# Minibinder designs against a DUF1499 domain-containing protein

The target was a DUF1499 domain-containing protein from the Terrabacteria group.

Target sequence: MFNLAGKKPNNLGVKDGKLASCPGTPNCVSSQSDRPQEKIAPLPAVSISELKKVIASMERITIIEETNNYLYAEFKSKLMGFVDDVEFYLDEAANVIHVRSASRLGKSDLGVNRQRIEAIRAKLNT

Starting binder sequence: SNADEREDEADVKIIADMFKQSPVYGRMLKGMNSDQAEALVRKVLRHYGITLTKSAMELMKALLLQ

Modelled complex:
Amino acid sequence: MFNLAGKKPNNLGVKDGKLASCPGTPNCVSSQSDRPQEKIAPLPAVSISELKKVIASMERITIIEETNNYLYAEFKSKLMGFVDDVEFYLDEAANVIHVRSASRLGKSDLGVNRQRIEAIRAKLNT
Amino acid sequence: SNADEREDEADVKIIADMFKQSPVYGRMLKGMNSDQAEALVRKVLRHYGITLTKSAMELMKALLLQ
């Protein structure tokens, strides 16, 4: 049968001030990528606690890890329950929140990961 | 919303690819008509507790049957 859960990535977290690179498939966005297809603007710097409040209000989320400068959440799709892994890194020196939003399965997300980050950006600006 | 529709379409495309790439299901689908493909999809997805909407099933069949 099919594995709909996918495998949790082994490269989550912050290393040397960076989130992991996107793997090249068009189902990942990163604020620290230079590749146009993956690049997305970082979020405005807010506390991780404030970001968590915005994230917790969204549907089908599970917050997995939270520190003073890092938040990791799983987002599940409504129809099939596919998991996207979403990471936020508060870079206080740069005064931004860097993001990575990536699907576990498939090759294309039809812009879902990008739209998720832009929806979060919109909520932060209200 | 448009975000939900986009997410659903992305999900259906992933599943359709899994069916087509499966050695068993991919071969079975080559001999199936629309009703047979729908029955197969319903049977397999029931294992996961998933029921597709009519529009999602039509998209699934379109992707599986060309």

All structures and effects on binding below were computed, so they are presumably reasonable guesses rather than measurements.

## 1. I to F at position 15

Changing I to F at position 15 of the starting binder made the modelled interaction much stronger. From helix 1, isoleucine had rested against target M80 and F82. Phenylalanine kept M80 and reached target F2 and L4 in place of F82. Binder M18, S22 and L45 also gained contacts with target F82, F2 and M80, respectively. The larger ring probably filled this hydrophobic patch more completely. This became the best design so far, and binder F15 was carried forward.

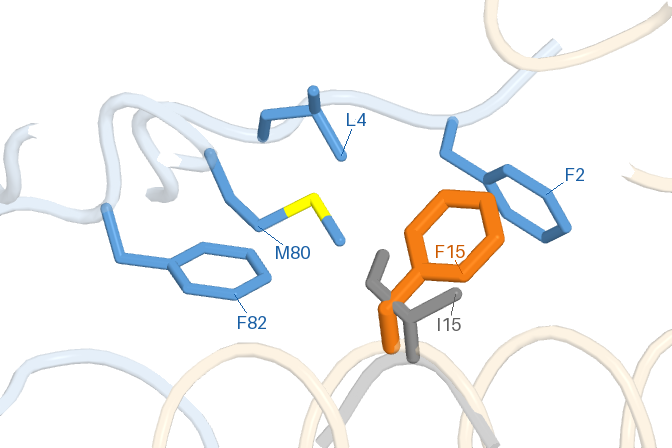
I to F at position 15 beside target F2, L4, M80 and F82, with the old side chain gray, the new one orange and target residues blue. Throughout, dashed lines are the polar contacts of just the one model drawn; the text goes by what most predictions agree on, which may be fewer bonds.

## 2. I to S at position 50

With I to S at position 50, the modelled interface deteriorated sharply. This binder loop residue traded its contact with target M80 for a hydrogen bond to the backbone of target L79, while binder M18 picked up target L4. Those gains apparently could not replace the nonpolar cover that isoleucine gave the methionine, and binder I50 stayed.

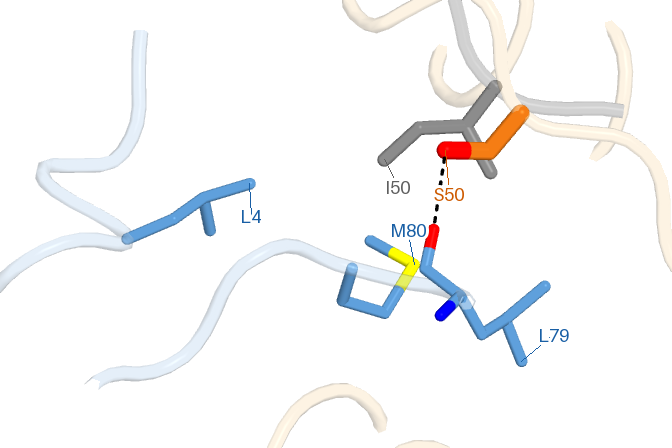
I to S at position 50, with target L4, L79 and M80.

## 3. Y to Q at position 48

The change of Y to Q at position 48 left predicted binding about the same and was not kept. Tyrosine, in helix 3, had lain against target M1, F2 and L4 and hydrogen-bonded to the F2 backbone. Glutamine lost M1 and L4 but preserved both interactions with F2, which binder V44 now also touched. The aromatic ring therefore seemed dispensable.

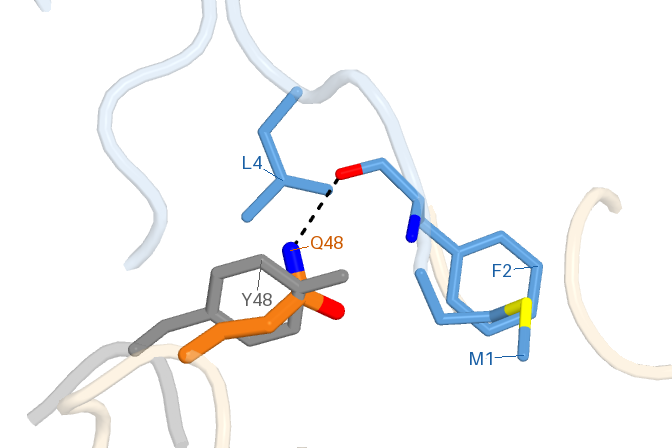
Y to Q at position 48, with target M1, F2 and L4.

## 4. Y to A at position 25

Changing Y to A at position 25 was predicted to impair binding. The helix 2 tyrosine had touched target F2, whereas alanine made no lasting contact with the target. That contact need not have been the cause, since removing so much side chain might also have loosened the binder's own packing. Tyrosine was retained.

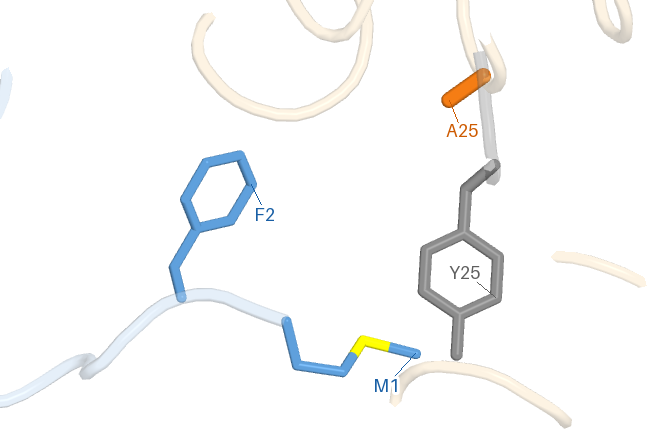
Y to A at position 25, with target M1 and F2.

## 5. A to R at position 10

The modelled interface improved with A to R at position 10. Alanine, in helix 1, had sat against target D109 and L110. Arginine kept both, reached target V112, formed a salt bridge with target D84 and hydrogen-bonded to target S103. Its long stem probably suited the nonpolar surroundings while delivering a charged tip to these polar strand residues. The design with binder R10 and F15 became the best design so far and the basis for further changes.

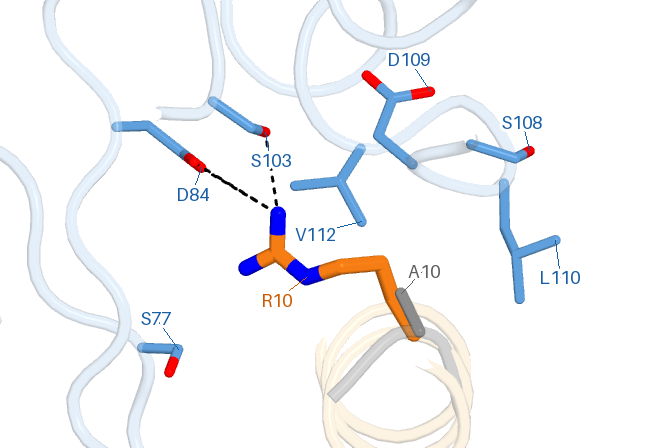
A to R at position 10, with target residues including D84, S103, D109, L110 and V112.

## 6. K to R at position 13

Changing K to R at position 13 made no clear difference to the modelled interaction. Lysine, in helix 1, had leaned on target L110. Arginine only grazed it, and binder M18 gained a contact with target L4. Neither basic side chain found a charged partner, which may explain the tie. Binder K13 stayed.

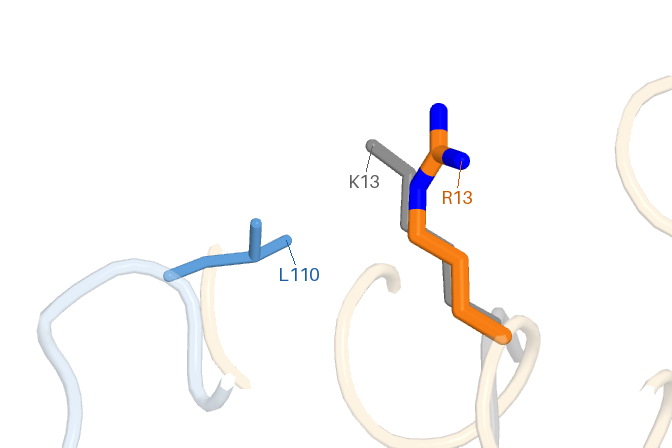
K to R at position 13, with target L110.

## 7. R to K at position 10

The modelled interaction got weaker with R to K at position 10. Lysine still lay along target D109 and L110, but lost the salt bridge to D84, the hydrogen bond to S103 and the contact with V112. Positive charge alone seemed insufficient, probably because lysine lacks arginine's reach and broad hydrogen-bonding group. Arginine was kept.

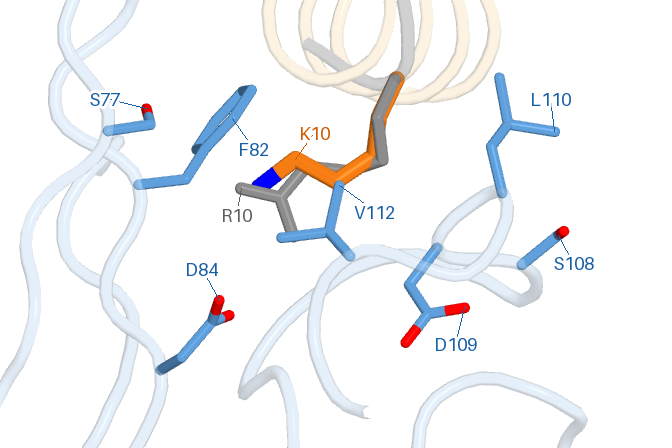
R to K at position 10, with target residues including D84, D109, L110 and V112.

## 8. F to M at position 19

Predicted binding held steady after the change of F to M at position 19. Both side chains met target F2 from helix 1, suggesting that a flexible nonpolar group could serve as well as a ring. The change was not carried forward.

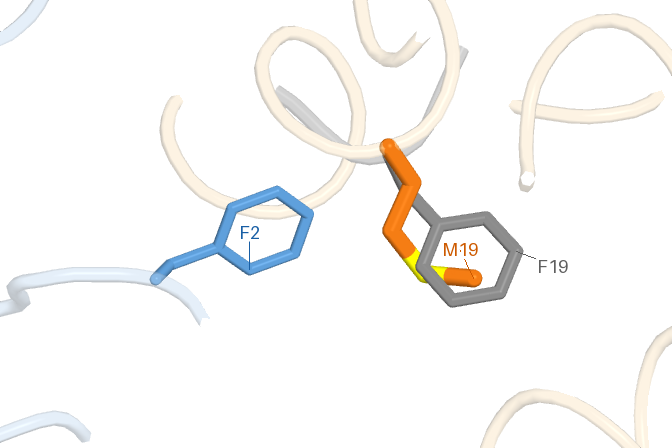
F to M at position 19, with target F2.

## 9. R to V at position 6

Changing R to V at position 6 was predicted to impair binding severely. Arginine, early in helix 1, had contacted target L110 and V112 and hydrogen-bonded to target Q115. Valine touched target K78 instead.

Binder E9, I14 and F15 also lost target L110, L105 and L4, respectively. Binder D11 gained a hydrogen bond to the backbone of target L79, but binder R10 came close to the like charge of target R116. A short, branched side chain unable to form hydrogen bonds may have let the helix shift. Binder R6 was retained.

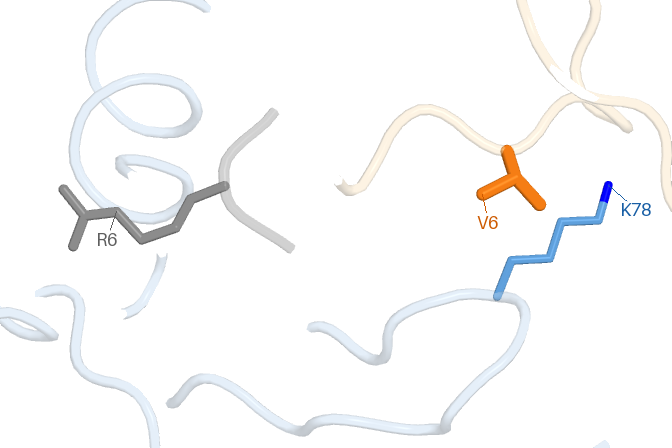
R to V at position 6, with target K78 and the old binder superimposed on the new pose.

## 10. N to S at position 2

With N to S at position 2, the modelled interface was essentially unchanged. Neither residue made a persistent contact with the target from the start of helix 1, so there was probably little to gain or lose. The best design so far stood.

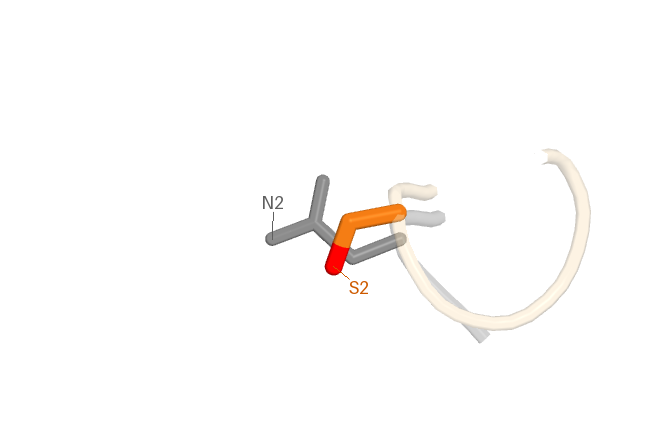
N to S at position 2, with no target residue near enough to be shown.

## 11. F to I at position 19

The change of F to I at position 19 neither improved nor impaired predicted binding appreciably. Isoleucine maintained the contact with target F2, and binder M18 added one with target L4. Together with the methionine design, this suggested that the site accepted nonpolar side chains of varied shape. Binder F19 remained.

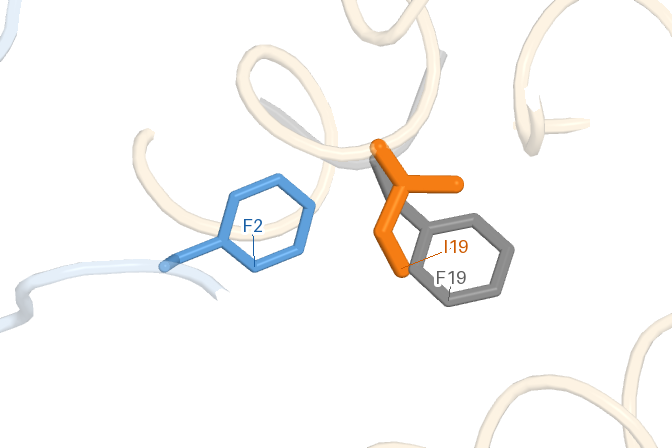
F to I at position 19, with target F2.

## 12. R to M at position 10

The modelled interaction became much weaker with R to M at position 10. Of arginine's target partners, methionine kept only L110, losing D109, V112 and the polar links to D84 and S103. Binder R6 also came away from target L110 and V112, and binder E9 from target L110. A new salt bridge between binder D4 and target K78 did not make up the difference. Length without arginine's charged tip apparently could not secure this part of the helix, and the change was dropped.

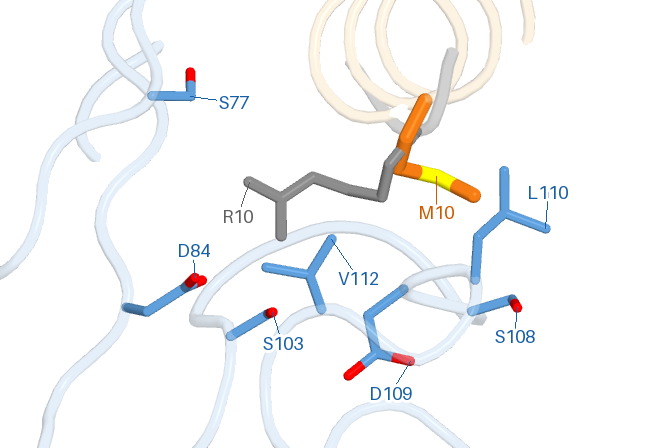
R to M at position 10, with target residues including D84, S103, D109, L110 and V112.

## 13. D to I at position 11

Changing D to I at position 11 made the modelled interface deteriorate greatly. Aspartate, in helix 1, had nestled among target L79, M80 and F82, hydrogen-bonding to target S77 and the M80 backbone. The isoleucine design could not be placed reliably on the target, so its contacts were unknown. Its side chain cannot make those hydrogen bonds, which plausibly held the helix against this loop. Binder D11 stayed.

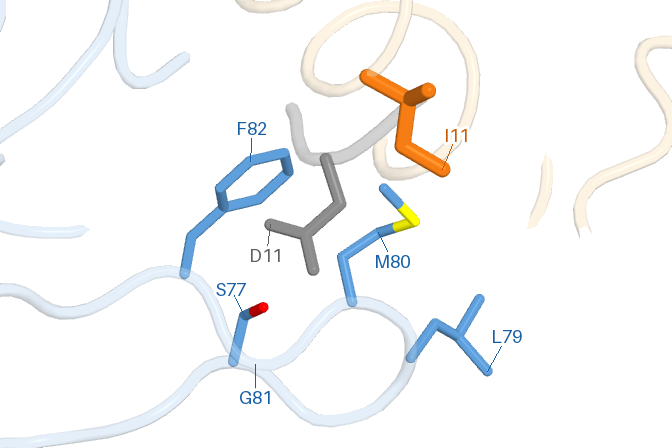
D to I at position 11, with target S77, L79, M80, G81 and F82.

## 14. Y to M at position 25

With Y to M at position 25, predicted binding was about level with the best design so far. Like alanine, methionine lacked tyrosine's steady contact with target F2, so the contacts did not explain why only alanine suffered. Side-chain bulk may have mattered for supporting helix 2 within the binder. The change was not kept.

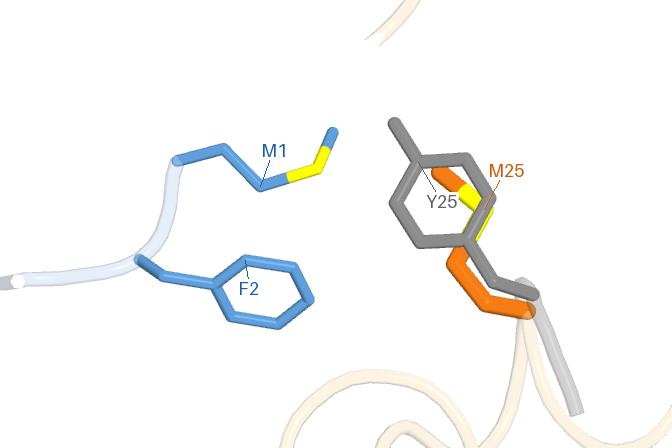
Y to M at position 25, with target M1 and F2.

## 15. Y to F at position 25

Changing Y to F at position 25 left the modelled interaction about as strong as before. Phenylalanine touched target F2 as tyrosine had, suggesting that the hydroxyl contributed little. Binder Y25 remained in place.

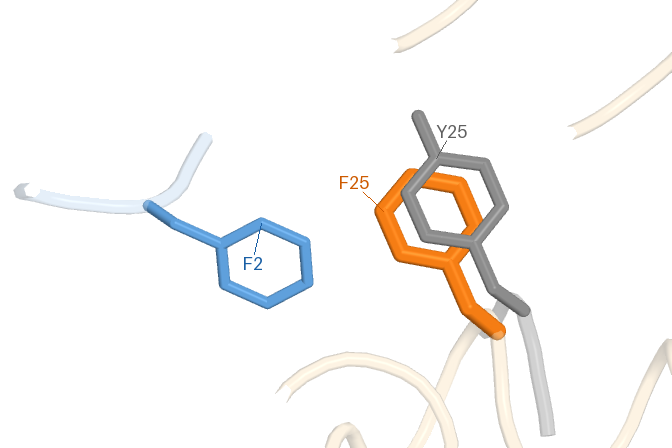
Y to F at position 25, with target F2.

## 16. I to R at position 14

The change of I to R at position 14 was predicted to impair binding greatly. Isoleucine, in helix 1, had fitted against target F82, L105 and G106. Arginine kept F82 but turned to target D109, forming a salt bridge with D84 and a hydrogen bond with S103, the partners of binder R10 in the best design so far.

Binder R10 and D11 gained hydrogen bonds to target Q115 and the L79 backbone, respectively. However, binder R6 lost target L110 and V112, and binder E7 left target S77 and approached the like charge of target E59. Competition between the arginines and lost hydrophobic contact probably outweighed the new bonds. Isoleucine was retained.

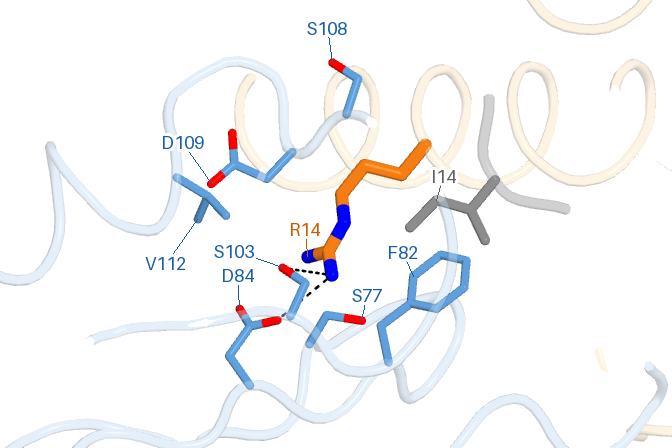
I to R at position 14, with target residues including F82, D84, S103 and D109.

## 17. I to L at position 14

The modelled interface fared about the same with I to L at position 14. Leucine stayed against target F82 and L105, though it no longer touched G106. Covering those hydrophobic side chains seemed to matter more than the exact branching. The change was not adopted.

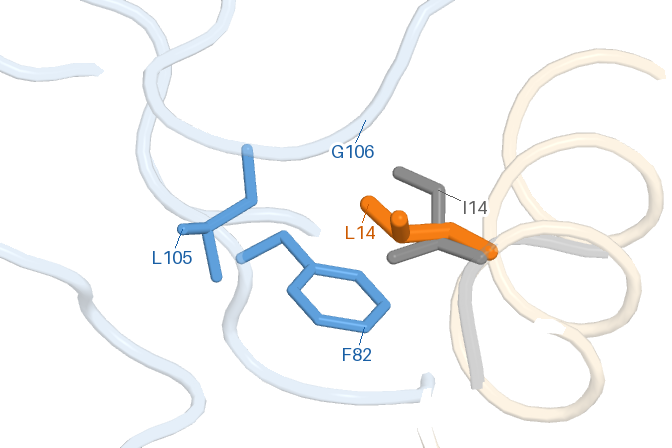
I to L at position 14, with target F82, L105 and G106.

## 18. E to V at position 9

Changing E to V at position 9 had no clear effect on predicted binding. Both residues bordered target L110 from helix 1, and glutamate had made no salt bridge to the target, so its charge was probably unimportant to the interface. Binder E9 stayed.

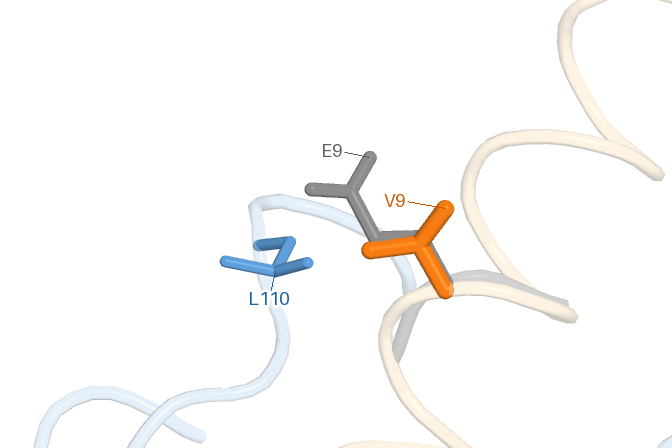
E to V at position 9, with target L110.

## 19. R to N at position 6

With R to N at position 6, the modelled interaction kept roughly the same strength. Asparagine replaced arginine's contacts with target L110, V112 and Q115 by a hydrogen bond to the L110 backbone. Binder E7 gained target V112, and binder M18 gained target L4. Unlike valine, asparagine preserved a polar link to this stretch of the target, which may be why it was tolerated. The change was not kept.

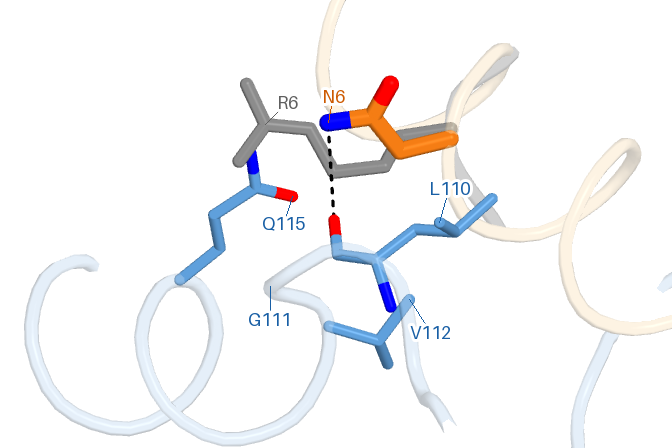
R to N at position 6, with target L110, G111, V112 and Q115.

## The final design and what the predictions favored

The best design overall was design 5, combining I to F at position 15 with A to R at position 10. Its modelled interaction was much stronger than that of the starting binder, and its interface was predicted with confidence.

Final binder sequence: SNADEREDERDVKIFADMFKQSPVYGRMLKGMNSDQAEALVRKVLRHYGITLTKSAMELMKALLLQ

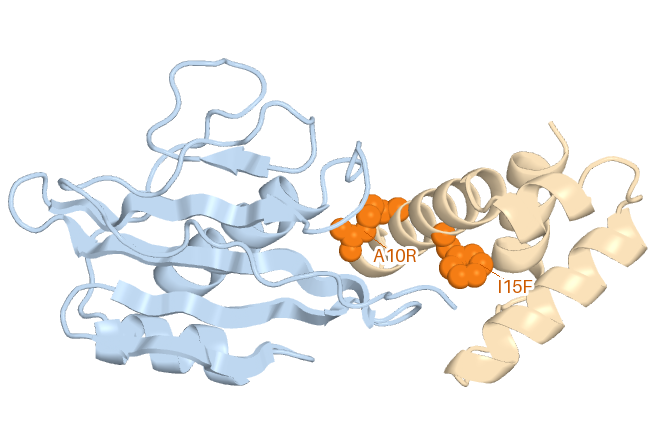
The whole final complex, with the target pale blue, the binder pale orange and the changed side chains, binder R10 and F15, as orange spheres.

The predictions favored a first helix that combined specific polar anchors with hydrophobic cover. The anchors were binder R10, reaching target D84 and S103, and binder D11, bonding to target S77 and the M80 backbone. A hydrogen-bonding residue, R or N, suited binder position 6. The cover came from binder F15 against target F2, L4 and M80, from I or L at binder position 14 against target F82 and L105, and, outside the helix, from binder I50 against target M80.

Binder positions 2, 9, 13, 19 and 48 tolerated the changes tried, and position 25 accepted the sizeable side chains Y, F and M. The predictions disfavored valine at binder position 6, alanine, lysine or methionine at 10, isoleucine at 11, arginine at 14, and shrinking position 25 to alanine or position 50 to serine.